# Mutating a minibinder against ThiS, step by step

The target is the thiamine biosynthesis protein ThiS from unclassified Bacteroidota.

Target sequence: MKINLNNREATFEVTDLTIAEVISTCNFTYKRLVVRLNGKVVRSEDHEITRVNDGDKLEVIHLMAGG

Starting binder sequence: DIDSLSPGEREQAERNALHDMRILLSVMQDMLNQGSTDQQILDYARELMPDAIEFILRARNPRLMRAVMRDIDKYPEIKGIVFQVIAEVARAMQ

In silico complex, binder last:
């Protein structure tokens, strides 16, 4: 599987992954993230059930404010 | 604690809060355009906005507040939801 991840090509040795699996494999922090799949916002509760396929565009953005 | 930040640390925290607000406003507008209900958008904003909002309110920086208000004004369709979350955070801080 090849995807556009944060405007860079990413290759995975499987046909598909969930968003949660991509985040874990790529070592993104799980605290507070915004995710868009092919331009569509995917809410946090749907990360574990939403699949990413070959040719998809995935944006994963960390929120930085805390305290 | 905001009072314990150096001037450089405070400036960075202000940029981080503004960055998060800009991201979240765009996300809320995208959700609306994609058919999300006002309740779904409100629930998502309640999940993700409070930390940035709390910092902005505690910073008591007029320039930061003006920048945030300018950004909110770019999104008239979600502005009411954003102000609802701001009011909720402000009440929780009391």
């Amino acid at each position: 599987m090849k995807i556009n991840l944060n405007n860079r090509e990413a290759t995975f040795e499987v046909t598909d992954l969930t968003i949660a699996e991509v985040i874990s494999t790529c070592n993104f922090t799980y605290k507070r993230l915004v995710v868009r799949l092919n331009g569509k916002v995917v809410r946090s509760e749907d990360h574990e059930i939403t699949r990413v396929n070959d040719g998809d565009k995935l944006e994963v953005i960390h929120l930085m404010a805390g305290g | 604690d905001i009072d314990s930040l150096s001037p450089g640390e405070r400036e960075q925290a202000e940029r981080n809060a503004l960055h998060d607000m800009r991201i979240l406003l765009s996300v809320m507008q995208d959700m609306l355009n994609q058919g999300s209900t006002d309740q779904q958008i409100l629930d998502y904003a309640r999940e993700l906005m409070p930390d940035a909002i709390e910092f902005i309110l505690r910073a008591r920086n007029p320039r930061l507040m003006r920048a945030v208000m300018r950004d909110i004004d770019k999104y008239p369709e979600i502005k009411g939801i954003v102000f609802q979350v701001i009011a909720e955070v402000a009440r929780a801080m009391q």

All structures and binding changes here are computational predictions, not measurements.

## Step 1: R15E + N16E + Q40E

In the binder, N16 on helix 1 rests against target M64, Q40 on helix 2 lies against target R43, and R15 has no stable contact.

Predicted affinity decreases, so the starting design remains the parent sequence. E16 still meets M64, but E40 only grazes R43. The added charge forms no salt bridge and may cost some packing.

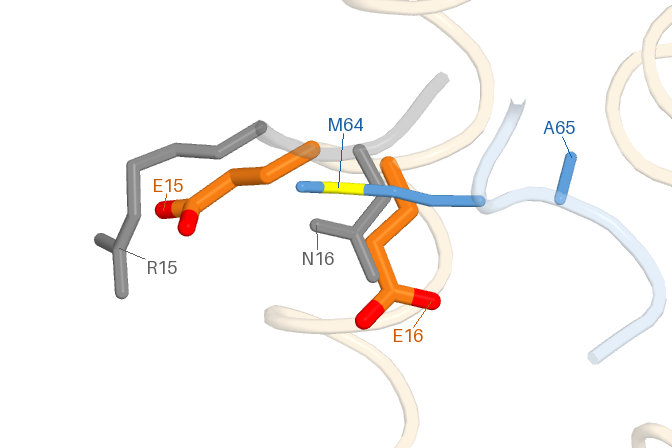
N16E and R15E near target M64 and A65, with old side chains gray, new ones orange and target residues blue. The close-ups each come from a single predicted structure, whose polar contacts are dashed; the discussion ignores those that don't recur across predictions.

## Step 2: A17V + L24I + E47F

Binder A17 grazes target A65, L24 sits against target L63, and E47 hydrogen-bonds to target S44.

The modelled interface deteriorates. V17 and I24 keep similar contacts. F47 gives up S44 to lie against target R32 and form a backbone hydrogen bond with it, while binder L48 loses R32. That exchange may be unfavorable.

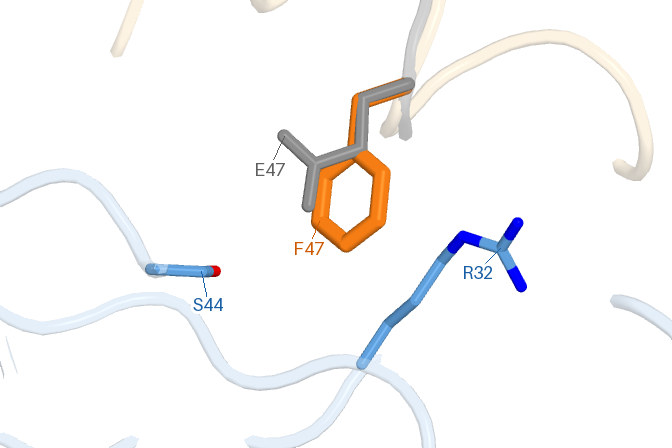
E47F with target R32 and S44.

## Step 3: H19R + V27T + Q34E

Along binder helix 1, H19 touches target M64, and V27 touches target V34 and V41. Q34 rests on target K40 and hydrogen-bonds to the backbone of G39 and V41.

Predicted affinity increases, and this becomes the parent sequence. R19 keeps M64 and hydrogen-bonds to the backbone of target H62. T27, similar in size to valine, keeps V41 and adds a hydrogen bond to target R36. E34 retains K40 and V41. The new bonds plausibly outweigh the lost G39 bond and some lost packing, though no single mutation can be credited.

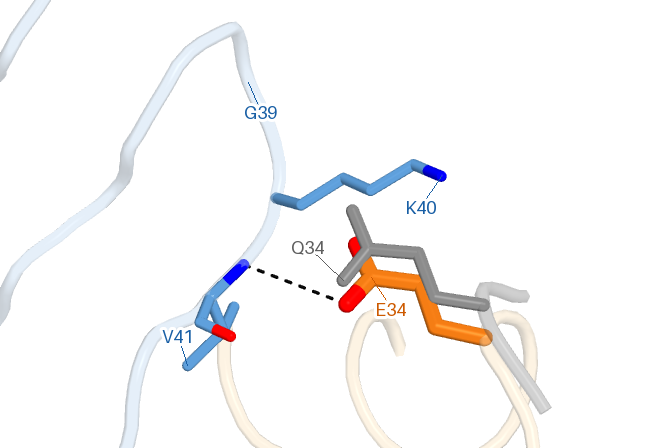
Q34E with target G39, K40 and V41.

## Step 4: R19F + M31F + L48I

Binder R19 engages target H62 and M64, M31 covers target V41 and R43, and L48 contacts target R32 and L63.

The modelled interface deteriorates sharply. The new residues keep the same packing partners, but F19 cannot hydrogen-bond to H62. Binder E34 also loses its bond to V41, and binder Q40 and Y44 leave R43, perhaps crowded by the ring of F31.

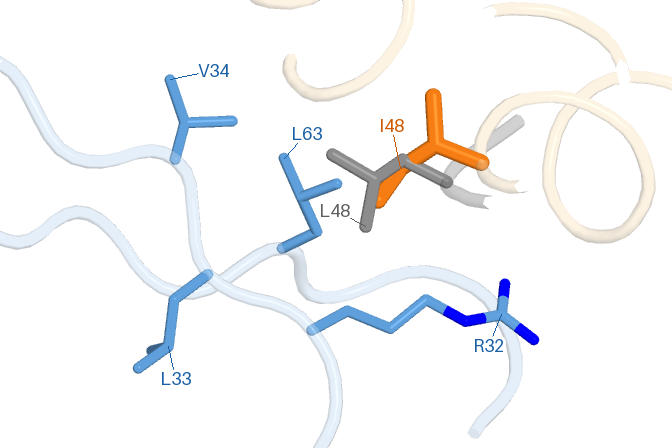
L48I among target R32, L33, V34 and L63.

## Step 5: D20F + T27V + M31W

Binder D20 lies against target L63 and M64 and hydrogen-bonds to the backbone of M64 and A65. T27 bonds to target R36, and M31 covers target V41 and R43.

Predicted affinity decreases steeply, and the binder cannot be placed reliably. With no contacts to inspect, lost hydrogen-bonding groups and added bulk are only possible causes.

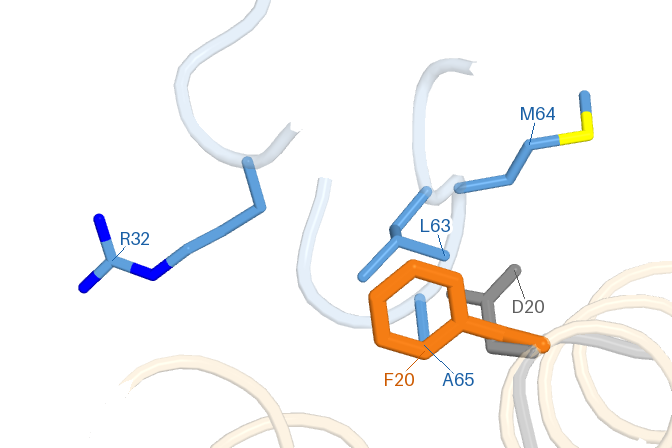
D20F laid onto the parent's pose, near target L63, M64 and A65.

## Step 6: I23M + L48A + D51N

Binder I23 touches target V34, L48 meets target R32 and L63, and D51 rests against target G66.

The result is a large decrease in predicted affinity. M23 additionally reaches target I61 and L63, and N51 touches R32 and G66, but A48 hardly reaches its partners, and binder Q40 loses target R43. The space vacated by leucine may cost more than the new contacts return.

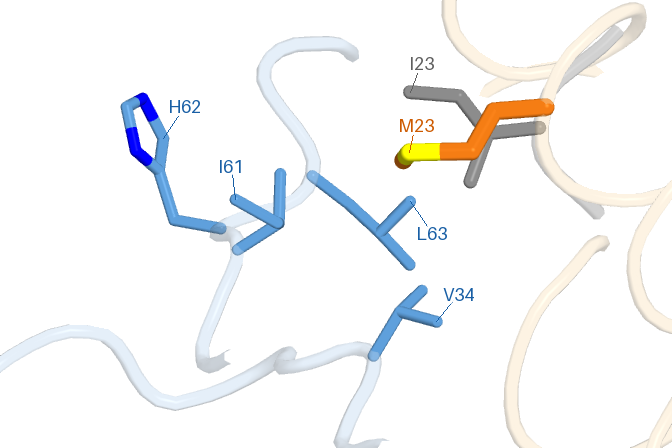
I23M with target V34, I61 and L63.

## Step 7: N16F + R19H + E47A

Binder N16 and R19 both touch target M64, and R19 bonds to target H62. E47 hydrogen-bonds to target S44 and, through backbone, R32.

The modelled interface deteriorates markedly. F16 stays on M64, but H19 and A47 hold no lasting contact. Packing gained elsewhere apparently cannot replace their hydrogen bonds.

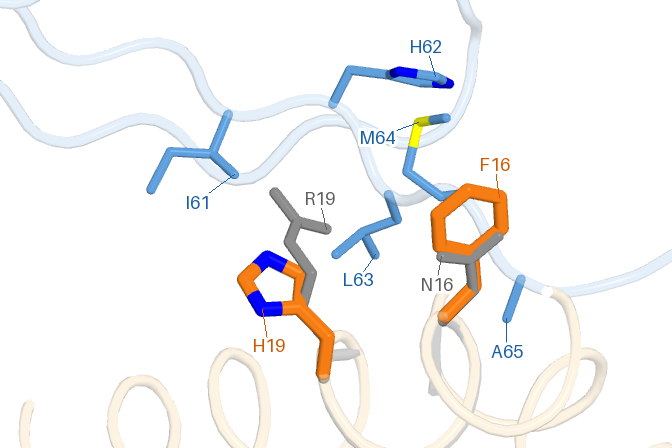
R19H and N16F along target residues I61 to A65.

## Step 8: D20I + L24R + E47M

Binder D20 holds the target backbone at M64 and A65, L24 touches target L63, and E47 bonds to target R32 and S44.

Predicted affinity decreases greatly, and no trustworthy binding arrangement emerges. Chemistry suggests reasons: isoleucine's side chain cannot accept hydrogen bonds, and arginine brings charge to a hydrophobic contact.

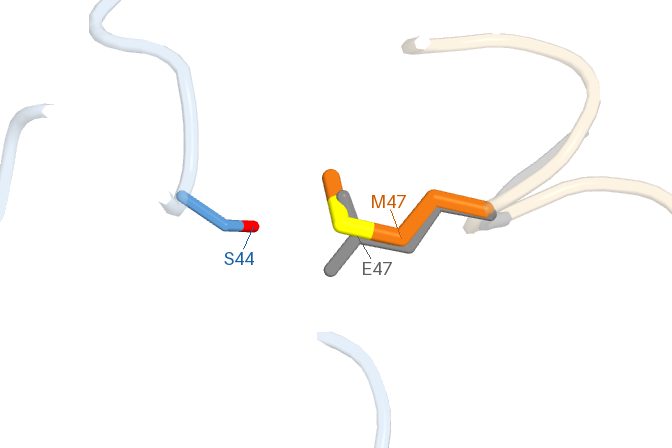
E47M laid onto the parent's pose, beside target S44.

## Step 9: S4G + S26K + S36F

The binder's loop residues S4 and S36 have no stable target contact, while S26 on helix 1 brushes target R36.

The modelled interface improves, and all three mutations join the parent sequence. F36 lies against target R43, binder Y44 gains target V41, and G4 makes no lasting contact. Aromatic rings pair well with arginine's flat charged group, which may offset placing positive K26 near R36. The individual contributions remain unresolved.

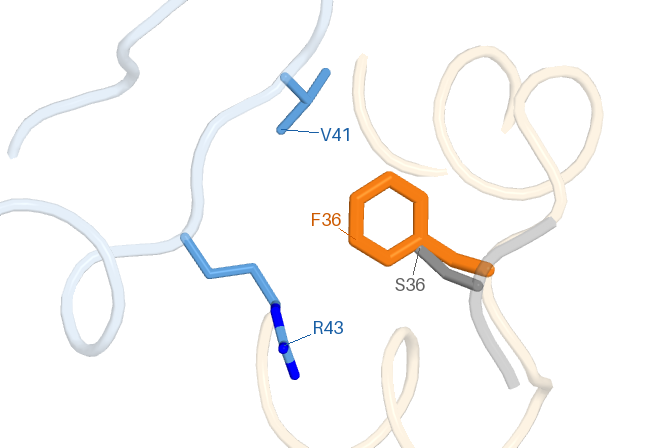
S36F with target V41 and R43.

## Step 10: D20W + K26Q + E47Q

Binder D20 bonds to target M64 and A65. K26 and E47 sit near like charges, target R36 and E45 respectively, and E47 bonds to target S44.

Predicted affinity decreases sharply. The glutamines remove those charge pairings, but Q47 swaps S44 for a backbone bond with target R32, and W20 merely leans on target H62 and L63. Losing aspartate's hydrogen bonds probably outweighs any electrostatic relief.

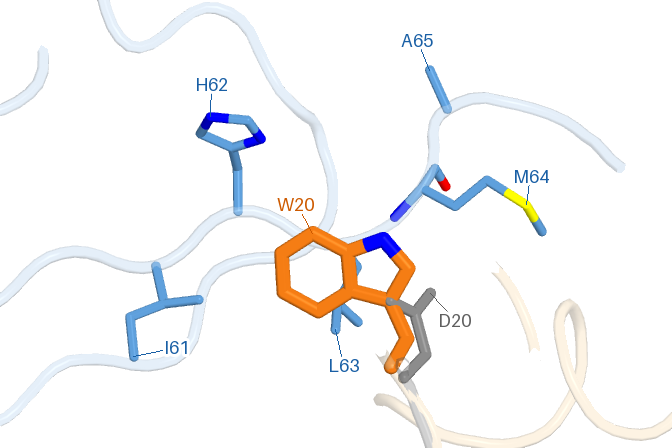
D20W along target residues I61 to A65.

## Step 11: D20V + L24F + D51E

Binder D20 bonds to the target's M64–A65 backbone and, like L24, touches target L63. D51 forms a salt bridge with target R32 and touches G66.

The modelled interface deteriorates severely. F24 keeps L63 and E51 keeps the salt bridge, but V20 retains only L63, and binder N16 loses M64. Despite new packing elsewhere, a looser hold on this target loop is the likely cause.

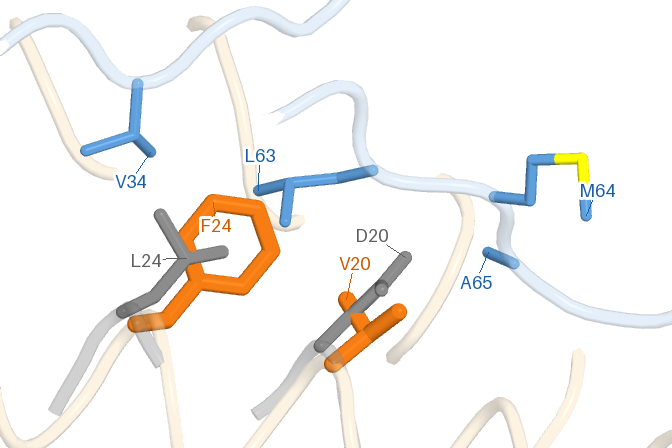
D20V and L24F with target V34, L63, M64 and A65.

## Step 12: L24T + M31F + D51P

Binder L24 contacts target L63, M31 covers target V41 and R43, and D51 pairs with target R32.

A large decrease in predicted affinity follows. T24 and F31 keep their partners, while P51 touches R32 without a salt bridge and may strain helix 2. As in step 4, binder Q40 and Y44 lose R43, again suggesting that F31 disturbs its neighbors.

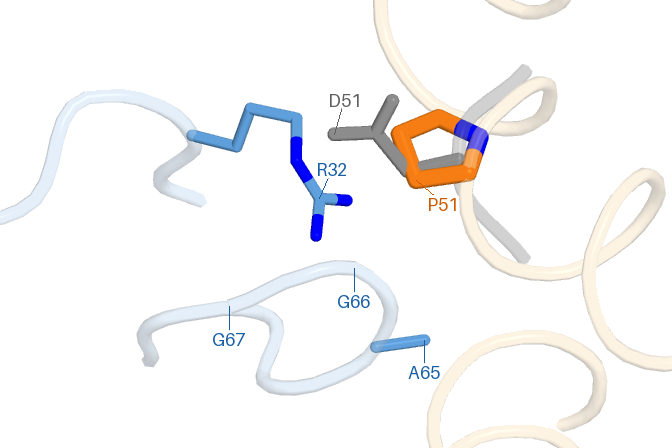
D51P with target R32, A65 and G66.

## Step 13: D20I + T27W + L48I

Binder D20 bonds to target M64 and A65, T27 nestles among target V34, R36 and V41, and L48 meets target R32 and L63.

Predicted affinity decreases steeply, leaving the binder's position uncertain. Tryptophan may be too large for threonine's site, although removing D20 could be enough to explain the result.

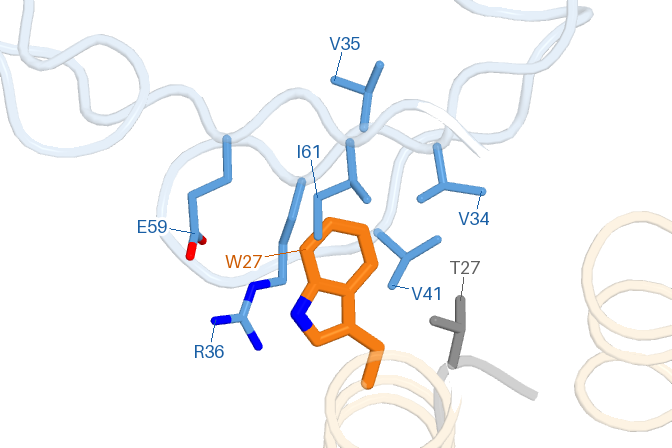
T27W laid onto the parent's pose, among target V34, R36 and V41.

## Step 14: I23Y + E34Q + D51K

Binder I23 touches target V34, binder E34 engages target K40 and V41, and D51 pairs with target R32.

The modelled interface deteriorates. Y23 adds target I61 and a hydrogen bond to target R36, and Q34 keeps the V41 backbone bond. However, K51 replaces a salt bridge with a positive charge beside R32, which may outweigh those gains.

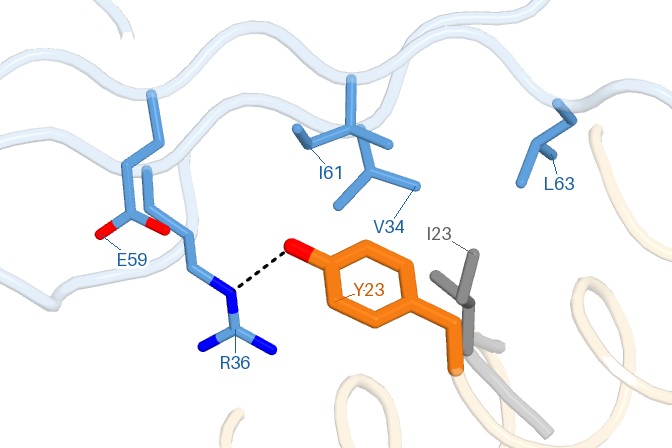
I23Y with target V34, R36 and I61.

## Step 15: Q40L + L48M + A52S

On binder helix 2, Q40 touches target R43, L48 meets target R32 and L63, and A52 grazes target A65.

Predicted affinity decreases. L40 scarcely reaches R43, M48 exchanges L63 for target L33, and S52 changes little. Binder Y44 also loses target V41, so looser packing is a plausible explanation.

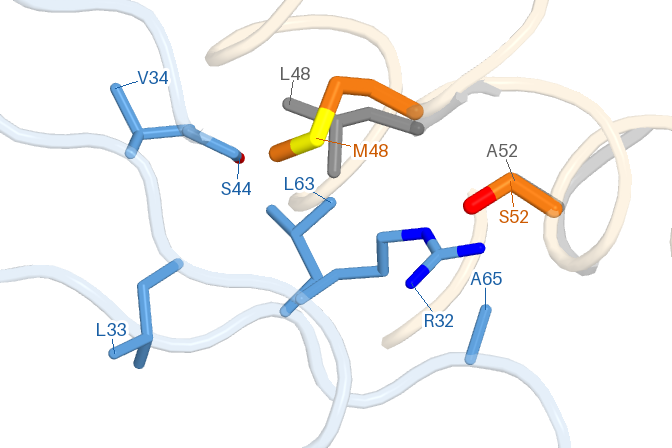
L48M and A52S with target R32, L33, L63 and A65.

## Step 16: R19V + F36I + Y44Q

Binder R19 engages target H62 and M64. F36 and Y44 both lie against target R43, and Y44 also touches target V41.

The modelled interface deteriorates greatly. V19 loses stable contact, I36 keeps R43, and Q44 trades tyrosine's packing for hydrogen bonds to target S44. These seem insufficient to replace arginine's reach and the aromatic surfaces.

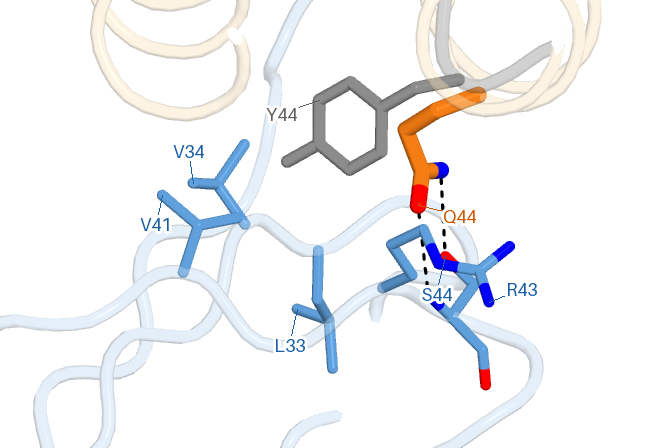
Y44Q with target V41, R43 and S44.

## Step 17: R19E + D20E + A52H

Binder R19 and D20 hydrogen-bond to the target backbone at H62, M64 and A65, while A52 brushes A65.

Predicted affinity decreases. E19 has no stable contact, and some packing elsewhere disappears. E20 preserves the bonds to M64 and A65, and H52 settles against target L63 and A65. Keeping a carboxylate may be why the loss is smaller than in earlier steps that replace D20.

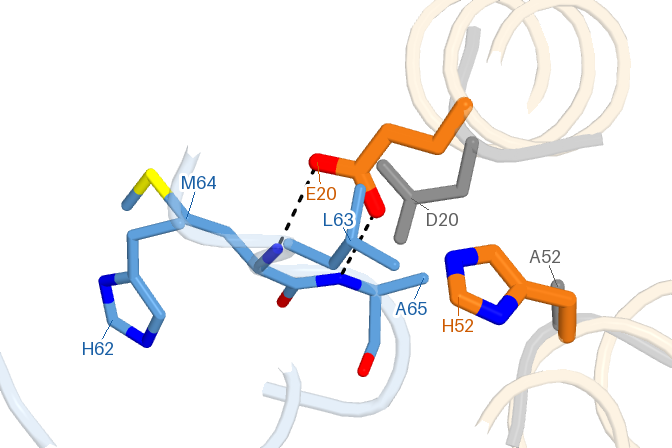
D20E and A52H along target residues H62 to A65.

## Step 18: D20W + T27D + M31Y

Binder D20 holds the target's M64–A65 backbone, T27 bonds to target R36, and M31 covers target V41 and R43.

Predicted affinity decreases sharply, with no dependable model of the complex. D27 could in principle pair with R36, but bulky rings at binder positions 20 and 31 may prevent docking, as in step 5.

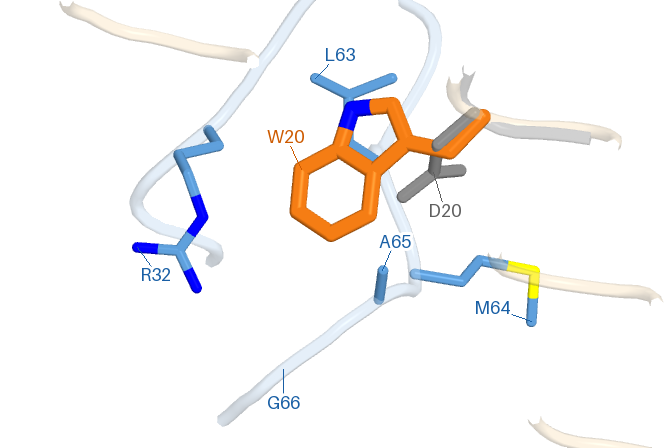
D20W laid onto the parent's pose, near target R32, L63, M64 and A65.

## Step 19: N16L + D20M + L48I

Binder N16 touches target M64, D20 bonds to target M64 and A65, and L48 meets target R32 and L63.

The modelled interface deteriorates markedly. I48 keeps its partners, L16 loses M64, and M20 rests on L63 and M64 without hydrogen bonds. Hydrophobic contact alone appears inadequate at this loop.

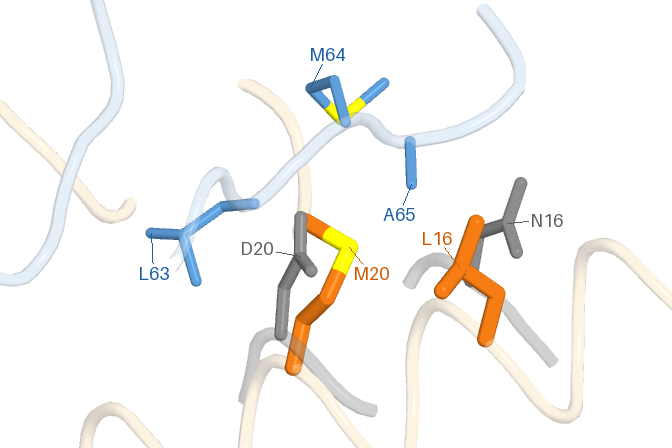
D20M and N16L with target L63, M64 and A65.

## The resulting design

The best design is the parent sequence from step 9, carrying S4G + H19R + S26K + V27T + Q34E + S36F. Its predicted affinity is far higher than at the start, and its interface is modelled with confidence.

Final binder sequence: DIDGLSPGEREQAERNALRDMRILLKTMQDMLNEGFTDQQILDYARELMPDAIEFILRARNPRLMRAVMRDIDKYPEIKGIVFQVIAEVARAMQ

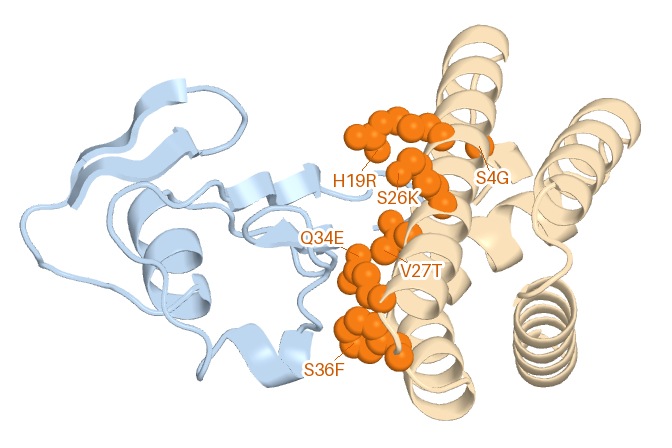
The final complex, with the target pale blue, the binder pale orange and side chains that differ from the start as orange spheres.

## What this target wants from a binder

Because mutations come in groups, preferences at single positions are inferences. Most consistently, the predictions favor hydrogen bonds to the target backbone from H62 to A65, supplied by aspartate at binder position 20 and arginine at 19. Every variant with a hydrophobic or aromatic residue at 20 fares far worse.

Around target V34, R36 and V41, the predictions favor a small polar threonine at binder position 27, with binder I23 packing nearby, D30 forming a salt bridge to R36, and E34 bonding to the V41 backbone. Target R43 is best covered by flexible M31, aromatic F36 and Y44, and Q40 on the binder. Leucines at binder positions 24 and 48 suit target L63, while binder D51 complements target R32 and E47 bonds to target S44.

The predictions argue against aromatic residues at binder position 31, replacing leucine at 48, and removing the negative charge at 51. Above all, they disfavor trading hydrogen bonds to the target backbone for hydrophobic bulk.